Our target was a bacterial Appr-1-p processing domain protein. The site was an exposed strand, flanked by helices and loops, and we began with a 74-residue minibinder.

Target sequence: MPQTIAERFQIIQGDITQLQVEAIVNAANNELRPGGGVCGAIFAAAGYEQLKTACEQIGYCPTGEAVITSGFDLPVDWIIHTVGPIYQGKTEDAELLRQCYRSCMQFAGEERVRSLAFPLISTGSYGYPLREAIAIAVDAINAGLAQYPEIEQVYLVCYSQVDYQTAVQQVNR

Starting binder: MLEVTIPRVPADQFEEAEAELKARAIARHPDLPPDKWRIVRVDVEQDGSSDPADRYMSGRIALRYDPDHPPEER

Backbone model:
Amino acid sequence: MPQTIAERFQIIQGDITQLQVEAIVNAANNELRPGGGVCGAIFAAAGYEQLKTACEQIGYCPTGEAVITSGFDLPVDWIIHTVGPIYQGKTEDAELLRQCYRSCMQFAGEERVRSLAFPLISTGSYGYPLREAIAIAVDAINAGLAQYPEIEQVYLVCYSQVDYQTAVQQVNR
Amino acid sequence: MLEVTIPRVPADQFEEAEAELKARAIARHPDLPPDKWRIVRVDVEQDGSSDPADRYMSGRIALRYDPDHPPEER
Repeated sequence: MPQTIAERFQIIQGDITQLQVEAIVNAANNELRPGGGVCGAIFAAAGYEQLKTACEQIGYCPTGEAVITSGFDLPVDWIIHTVGPIYQGKTEDAELLRQCYRSCMQFAGEERVRSLAFPLISTGSYGYPLREAIAIAVDAINAGLAQYPEIEQVYLVCYSQVDYQTAVQQVNR
Repeated sequence: MLEVTIPRVPADQFEEAEAELKARAIARHPDLPPDKWRIVRVDVEQDGSSDPADRYMSGRIALRYDPDHPPEER
């Protein structure tokens, strides 16, 4: 029996760098430089110099798009780097954020990834309001799961308990 | 998207080999401006010993023709 979309999508609390999945998503900046938060943790866990060198070869990622590197020292095959909008309250911010999830799911499909983990994108220093960002993430991930049946599992990984509780409460009502 | 495979070479030769193979791959599309290809995948491996003379690298990169978002200078 094939899994439903709901069975293929889980919201969890945890450290994305510790997950045993085929690909994880990095909430990156346009210059693909080491950052703070999730980005900093990913660089540290992947092998800082290895990932930095690969990101320098790519050089730039436009907002809403994604690029991909190997996972290096992380227990994953791939790191998919995507750049969310800096929130300004403009209507295009939502489409750019949705595009991030779409771009990542497309790379995952192209690389035949079966399990993928996302952090919340743009909700840290980029200022995207948490509830709106969760709604966009959930809608975009559901759409991507419908489009790419080879992707068996997607996790939305919340680092903080507040983000996790907000996400779970919002999806349930 | 252009796939470029860099064979296993001594680590100190990898950058030159990559640049040459990338240029060749782009040159196979002479109808497209060569400066509009952006790297979008970097998958590299390193092996050998801790001795620098015994270190090797191999890789797969992918290029996307992207006239709207060309690569920026570093």

Every structure and binding effect here was computed, and none was measured.

The binder's second strand lay alongside the target's, with backbone hydrogen bonds from binder Val40 and Val42 to target Ile68 and Ser70. All mutations were in the binder, and each step was built on, and compared with, the best design so far.

## Step 1: Positions 18, 41, 43

We began with aspartate in place of Glu18 and serines in place of Arg41 and Asp43. Glu18 had hydrogen-bonded to target Gln57, Arg41 had contacted target Ile68, Trp78 and Glu111, and Asp43 had rested on that same tryptophan. With these mutations, predicted binding weakened sharply. No reliable pose emerged to show which mattered most.

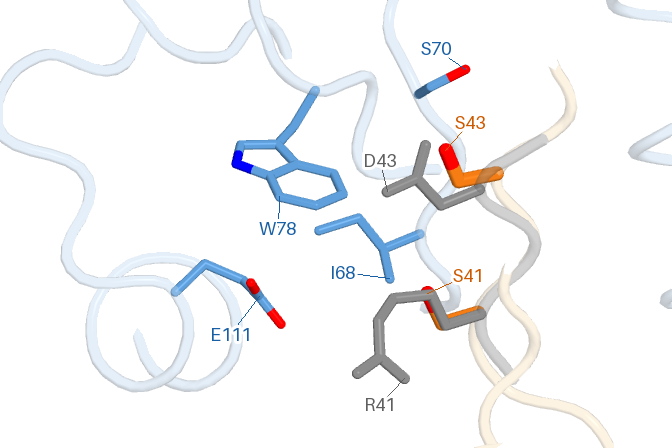
Serines at 41 and 43 near target Ile68, Trp78 and Glu111, with old side chains gray, new ones orange and target residues blue. In every panel, a dashed line is a polar contact in that particular model; a bond that most other predictions lack is treated as absent in the text.

## Step 2: Positions 3, 15, 42

Next came aspartate in place of Glu3, threonine in place of Glu15 and leucine in place of Val42. Only the valine had made steady contact, nestling against target Ala54, Gln57 and Ile58. The computed verdict was improved binding, and all three were kept. Leucine held the same contacts, perhaps filling the space more fully, though Thr15 also brushed Gln57.

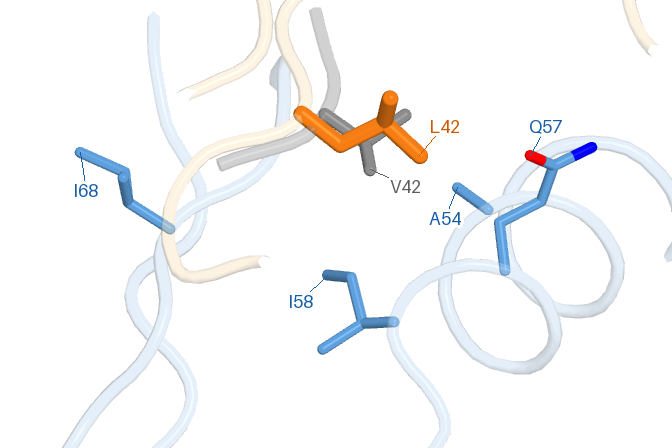
Leucine in place of Val42, beside target Ala54, Gln57 and Ile58.

## Step 3: Positions 44, 64

Asparagines went in place of Val44, which had contacted target Ser70 and Phe72, and Arg64, which had formed a salt bridge with target Glu65. This variant was predicted to be a much worse binder. Its placement was uncertain, but losing both a greasy contact and a charge pair may explain the drop.

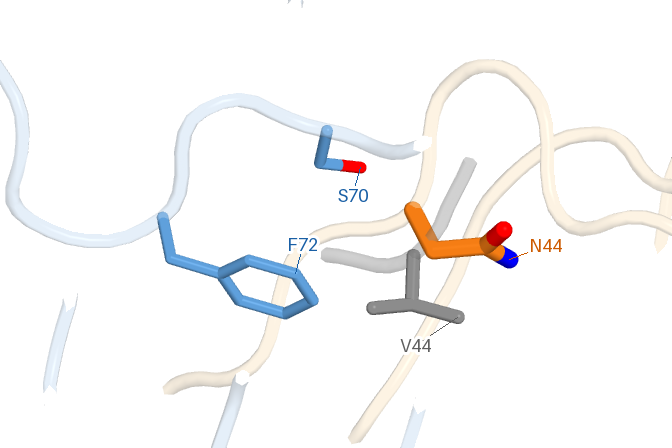
Asparagine in place of Val44, overlaid on the earlier pose, near target Ser70 and Phe72.

## Step 4: Positions 40, 72

This step put alanine in place of Val40, which had leaned on target Val67 and Phe107, and aspartate in place of Glu72, which had no steady partner. The pair greatly lowered predicted affinity, leaving no dependable pose. Alanine was probably too small to cover that hydrophobic patch.

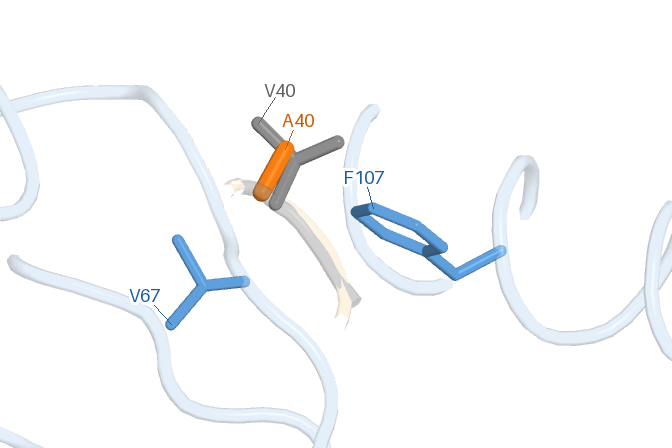
Alanine in place of Val40, beside target Val67 and Phe107.

## Step 5: Positions 18, 72

Leucine went in place of Glu18, the hydrogen-bond partner of target Gln57, and glutamine in place of the unengaged Glu72. The modelled effect on binding was positive, and both were carried forward. Leu18 now lay against Gln57, and binder Pro71 met target Tyr60. Either this packing or shedding two negative charges could have helped.

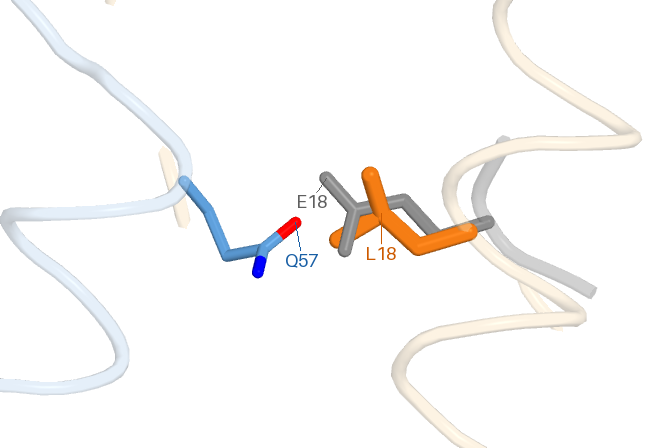
Leucine in place of Glu18, beside target Gln57.

## Step 6: Positions 18, 40, 41

Then came glutamate in place of Leu18, alanine in place of Val40 and tyrosine in place of Arg41. On the target, the leucine had touched Gln57, the valine Val67 and Phe107, and the arginine Ile68. According to the model, binding decreased greatly. No clear pose formed, and as in step 4, Ala40 was a suspect.

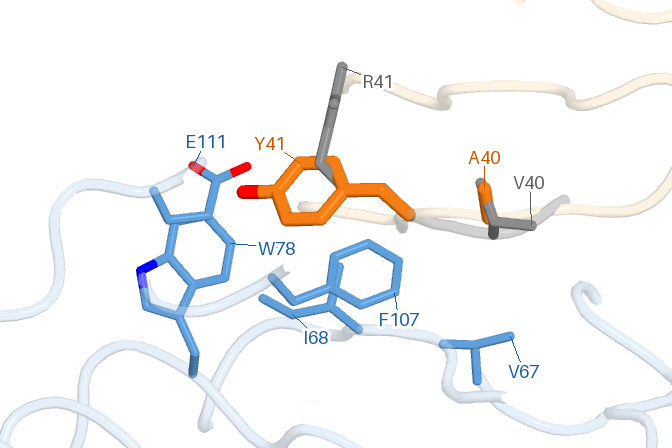
Tyrosine at 41 and alanine at 40, overlaid on the earlier pose, near target Val67, Ile68 and Phe107.

## Step 7: Positions 42, 69, 72

Valine returned in place of Leu42, with arginine in place of His69 and glutamate in place of Gln72. Leu42 had touched target Ala54, Gln57 and Ile58, and His69 target Tyr60. With these mutations, predicted binding fell steeply. The shorter valine missed Gln57, and binder positions 69 and 71 both lost Tyr60, so either region could have been responsible.

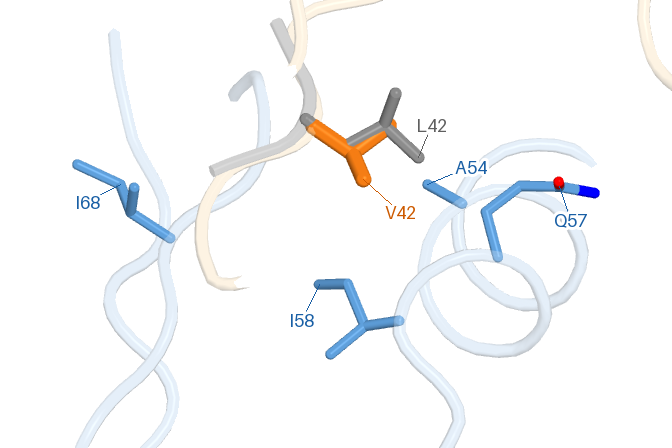
Valine in place of Leu42, beside target Ala54, Gln57 and Ile58.

## Step 8: Positions 41, 42

Here we had glutamate in place of Arg41, which had rested on target Ile68, and isoleucine in place of Leu42, which had faced the target's helix. The computed verdict was far weaker binding, with no trustworthy pose. Glutamate may have been repelled by target Glu111.

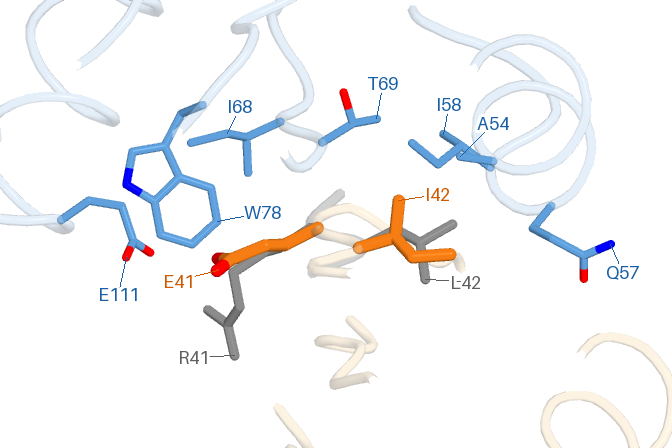
Glutamate at 41 and isoleucine at 42, near target Ile58, Ile68 and Glu111.

## Step 9: Positions 15, 39, 46

Arginine went in place of Thr15, glycine in place of Ile39 and tyrosine in place of Gln46. Ile39 had pressed against target Ile58, while Thr15 and Gln46 had grazed target Gln57 and Gln50. The variant was a worse predicted binder. Arg15 reached target Thr53, Tyr46 engaged target Gln50 and Phe72, and Gly39 bonded to Ile58's backbone. However, binder Val40 and Leu42 lost some packing, which apparently outweighed the gains.

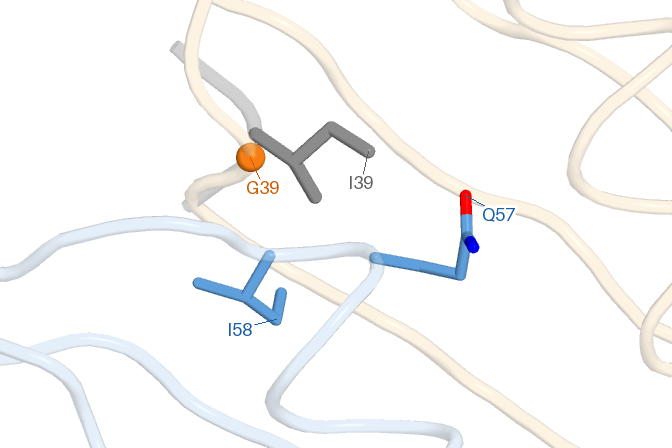
Glycine in place of Ile39, beside target Gln57 and Ile58.

## Step 10: Positions 41, 46

Lysines went in place of Arg41, which had touched only target Ile68, and Gln46, which had skimmed target Gln50. This raised predicted affinity, and both were kept. Lys41 added packing against target Trp78 and a salt bridge to target Glu111, while Lys46 hydrogen-bonded to Gln50. Lysine's greasy stem and charged tip plausibly suited these mixed surroundings, though neither mutation was tested alone.

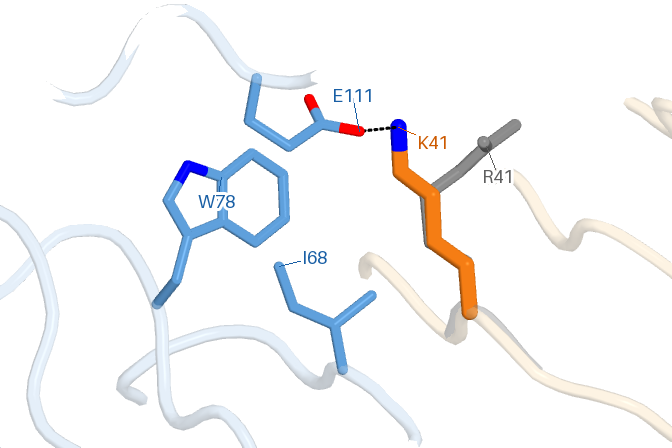
Lysine in place of Arg41, beside target Ile68, Trp78 and Glu111.

## Step 11: Positions 40, 43, 64

Next were phenylalanines in place of Val40 and Arg64, and serine in place of Asp43. On the target, the valine had contacted Val67, the arginine Glu65, and the aspartate Ser70 and Trp78. The modelled effect on binding was negative. Phe40 traded Val67 for target Phe107, while the Glu65 salt bridge and position 43's hydrogen bond vanished, all plausible costs.

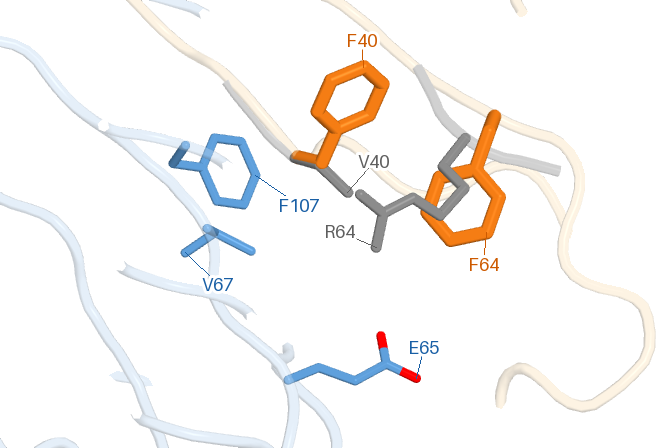
Phenylalanines at 40 and 64, near target Glu65, Val67 and Phe107.

## Step 12: Positions 43, 46

Proline went in place of Asp43 and glutamate in place of Lys46, which had hydrogen-bonded to target Ser70 and Gln50, respectively. According to the model, binding decreased sharply. Both bonds disappeared, as did binder Leu42's backbone bond to Ser70, and new salt bridges elsewhere did not compensate. Proline's rigid ring probably distorted the strand pairing.

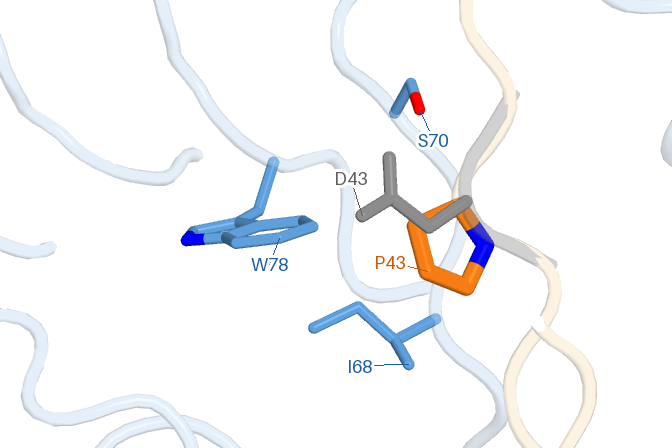
Proline in place of Asp43, beside target Ile68, Ser70 and Trp78.

## Step 13: Positions 42, 66

This step put isoleucine in place of the helix-facing Leu42, and serine in place of Asp66, which had sat near the like-charged target Glu65. With this pair, predicted binding weakened. Isoleucine kept leucine's partners and the charge clash went away, so contacts explained little, beyond binder Pro71 leaving target Tyr60.

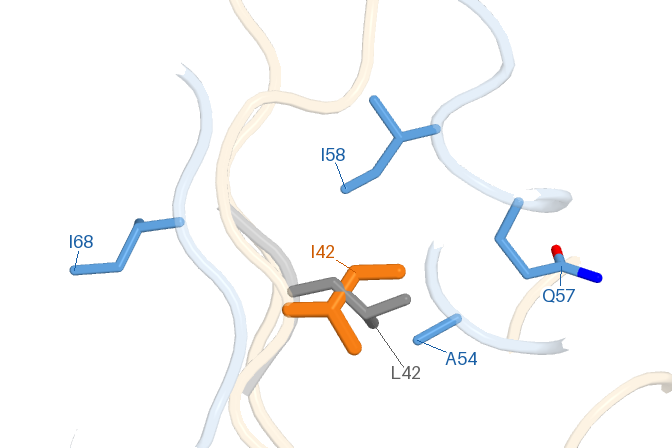
Isoleucine in place of Leu42, beside target Ala54, Gln57 and Ile58.

## Step 14: Positions 42, 71

Glutamine went in place of Leu42, which had covered target Ala54, Gln57 and Ile58, and methionine in place of Pro71, the partner of target Tyr60. The computed verdict was much poorer binding. Gln42 packed only against Ala54, and Met71 found no steady contact. A polar amide likely suited this largely hydrophobic spot poorly.

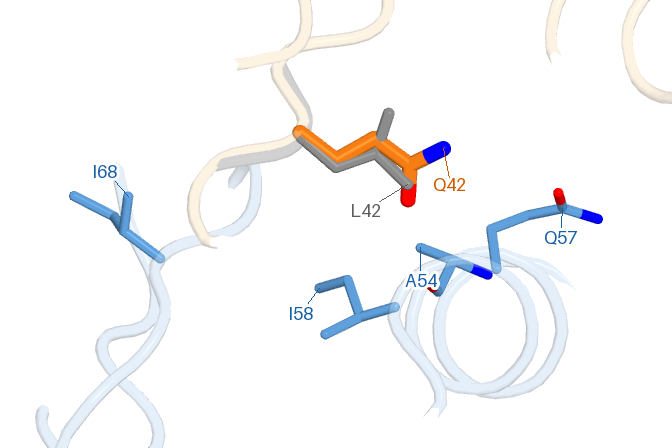
Glutamine in place of Leu42, beside target Ala54, Gln57 and Ile58.

## Step 15: Positions 42, 71 again

Glutamine in place of Leu42 now came with glycine in place of Pro71, putting the same contacts at stake. This was also a far worse predicted binder. Gln42 hydrogen-bonded to target Gln57 but again missed target Ile58. The repeat pointed toward glutamine, although both variants also lacked Pro71.

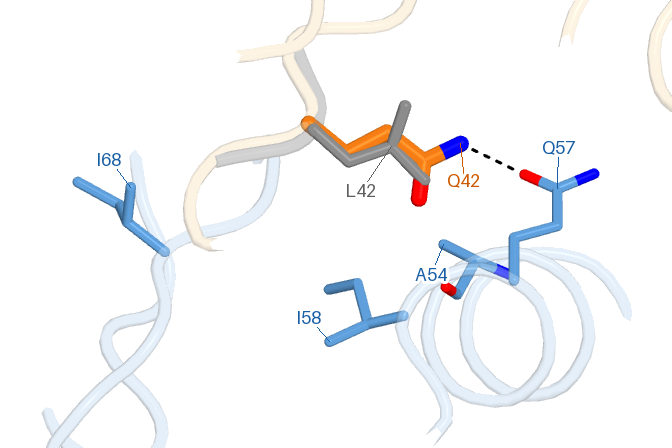
Glutamine in place of Leu42, near target Gln57, Ile58 and Ile68.

## Step 16: Positions 18, 40, 41

Then came arginine in place of Leu18, alanine in place of Val40 and methionine in place of Lys41. On the target, the leucine had grazed Gln57, the valine had touched Val67, and the lysine Ile68, Trp78 and Glu111. These mutations greatly lowered predicted affinity, and no convincing pose remained. Alanine's small size and methionine's lack of charge were both plausible causes.

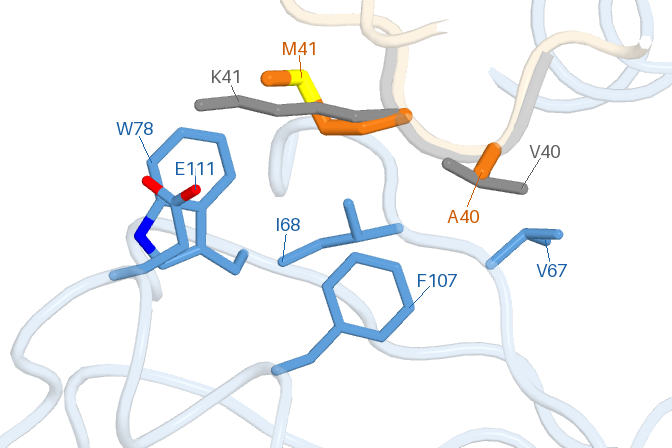
Methionine at 41 and alanine at 40, near target Val67, Trp78 and Glu111.

## Step 17: Positions 39, 46, 64

Valine went in place of Ile39, leucine in place of Lys46 and aspartate in place of Arg64. Their respective target partners had been Ile58, Gln50 and Glu65. The modelled effect on binding was strongly negative. Val39 still reached Ile58, but the hydrogen bond and salt bridge were gone, along with packing against target Val67 and Tyr60. Those losses probably added up.

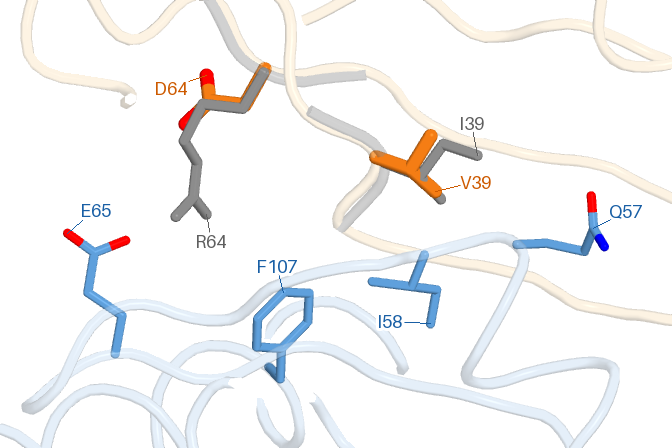
Valine at 39 and aspartate at 64, near target Ile58 and Glu65.

## What the predictions favored

The best design came from step 10 and was predicted to bind far better than the start, with a confidently modelled interface. It carried Asp3, Thr15, Leu18, Lys41, Leu42, Lys46 and Gln72.

Final binder: MLDVTIPRVPADQFTEALAELKARAIARHPDLPPDKWRIVKLDVEKDGSSDPADRYMSGRIALRYDPDHPPQER

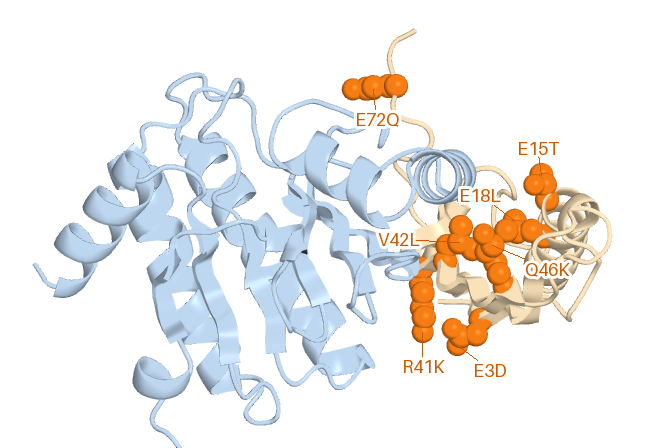
The final complex, with the target pale blue, the binder pale orange and mutated side chains as orange spheres.

Because mutations came in groups, individual preferences remained inferences. The predictions favored a binder strand paired through positions 40 and 42 with target Ile68 and Ser70. Along it, they favored medium-sized hydrophobic residues: isoleucine at 39 and leucine at 42 against the target's helix, and valine at 40 against target Val67. Around that core, they favored lysine at 41 for target Trp78 and Glu111, aspartate at 43 for target Ser70, lysine at 46 for target Gln50, arginine at 64 for target Glu65, and a loop resting on target Tyr60.

They disfavored designs with glycine at 39, alanine or phenylalanine at 40, glutamine or beta-branched residues at 42, proline at 43, or no positive charge at 41 or 64.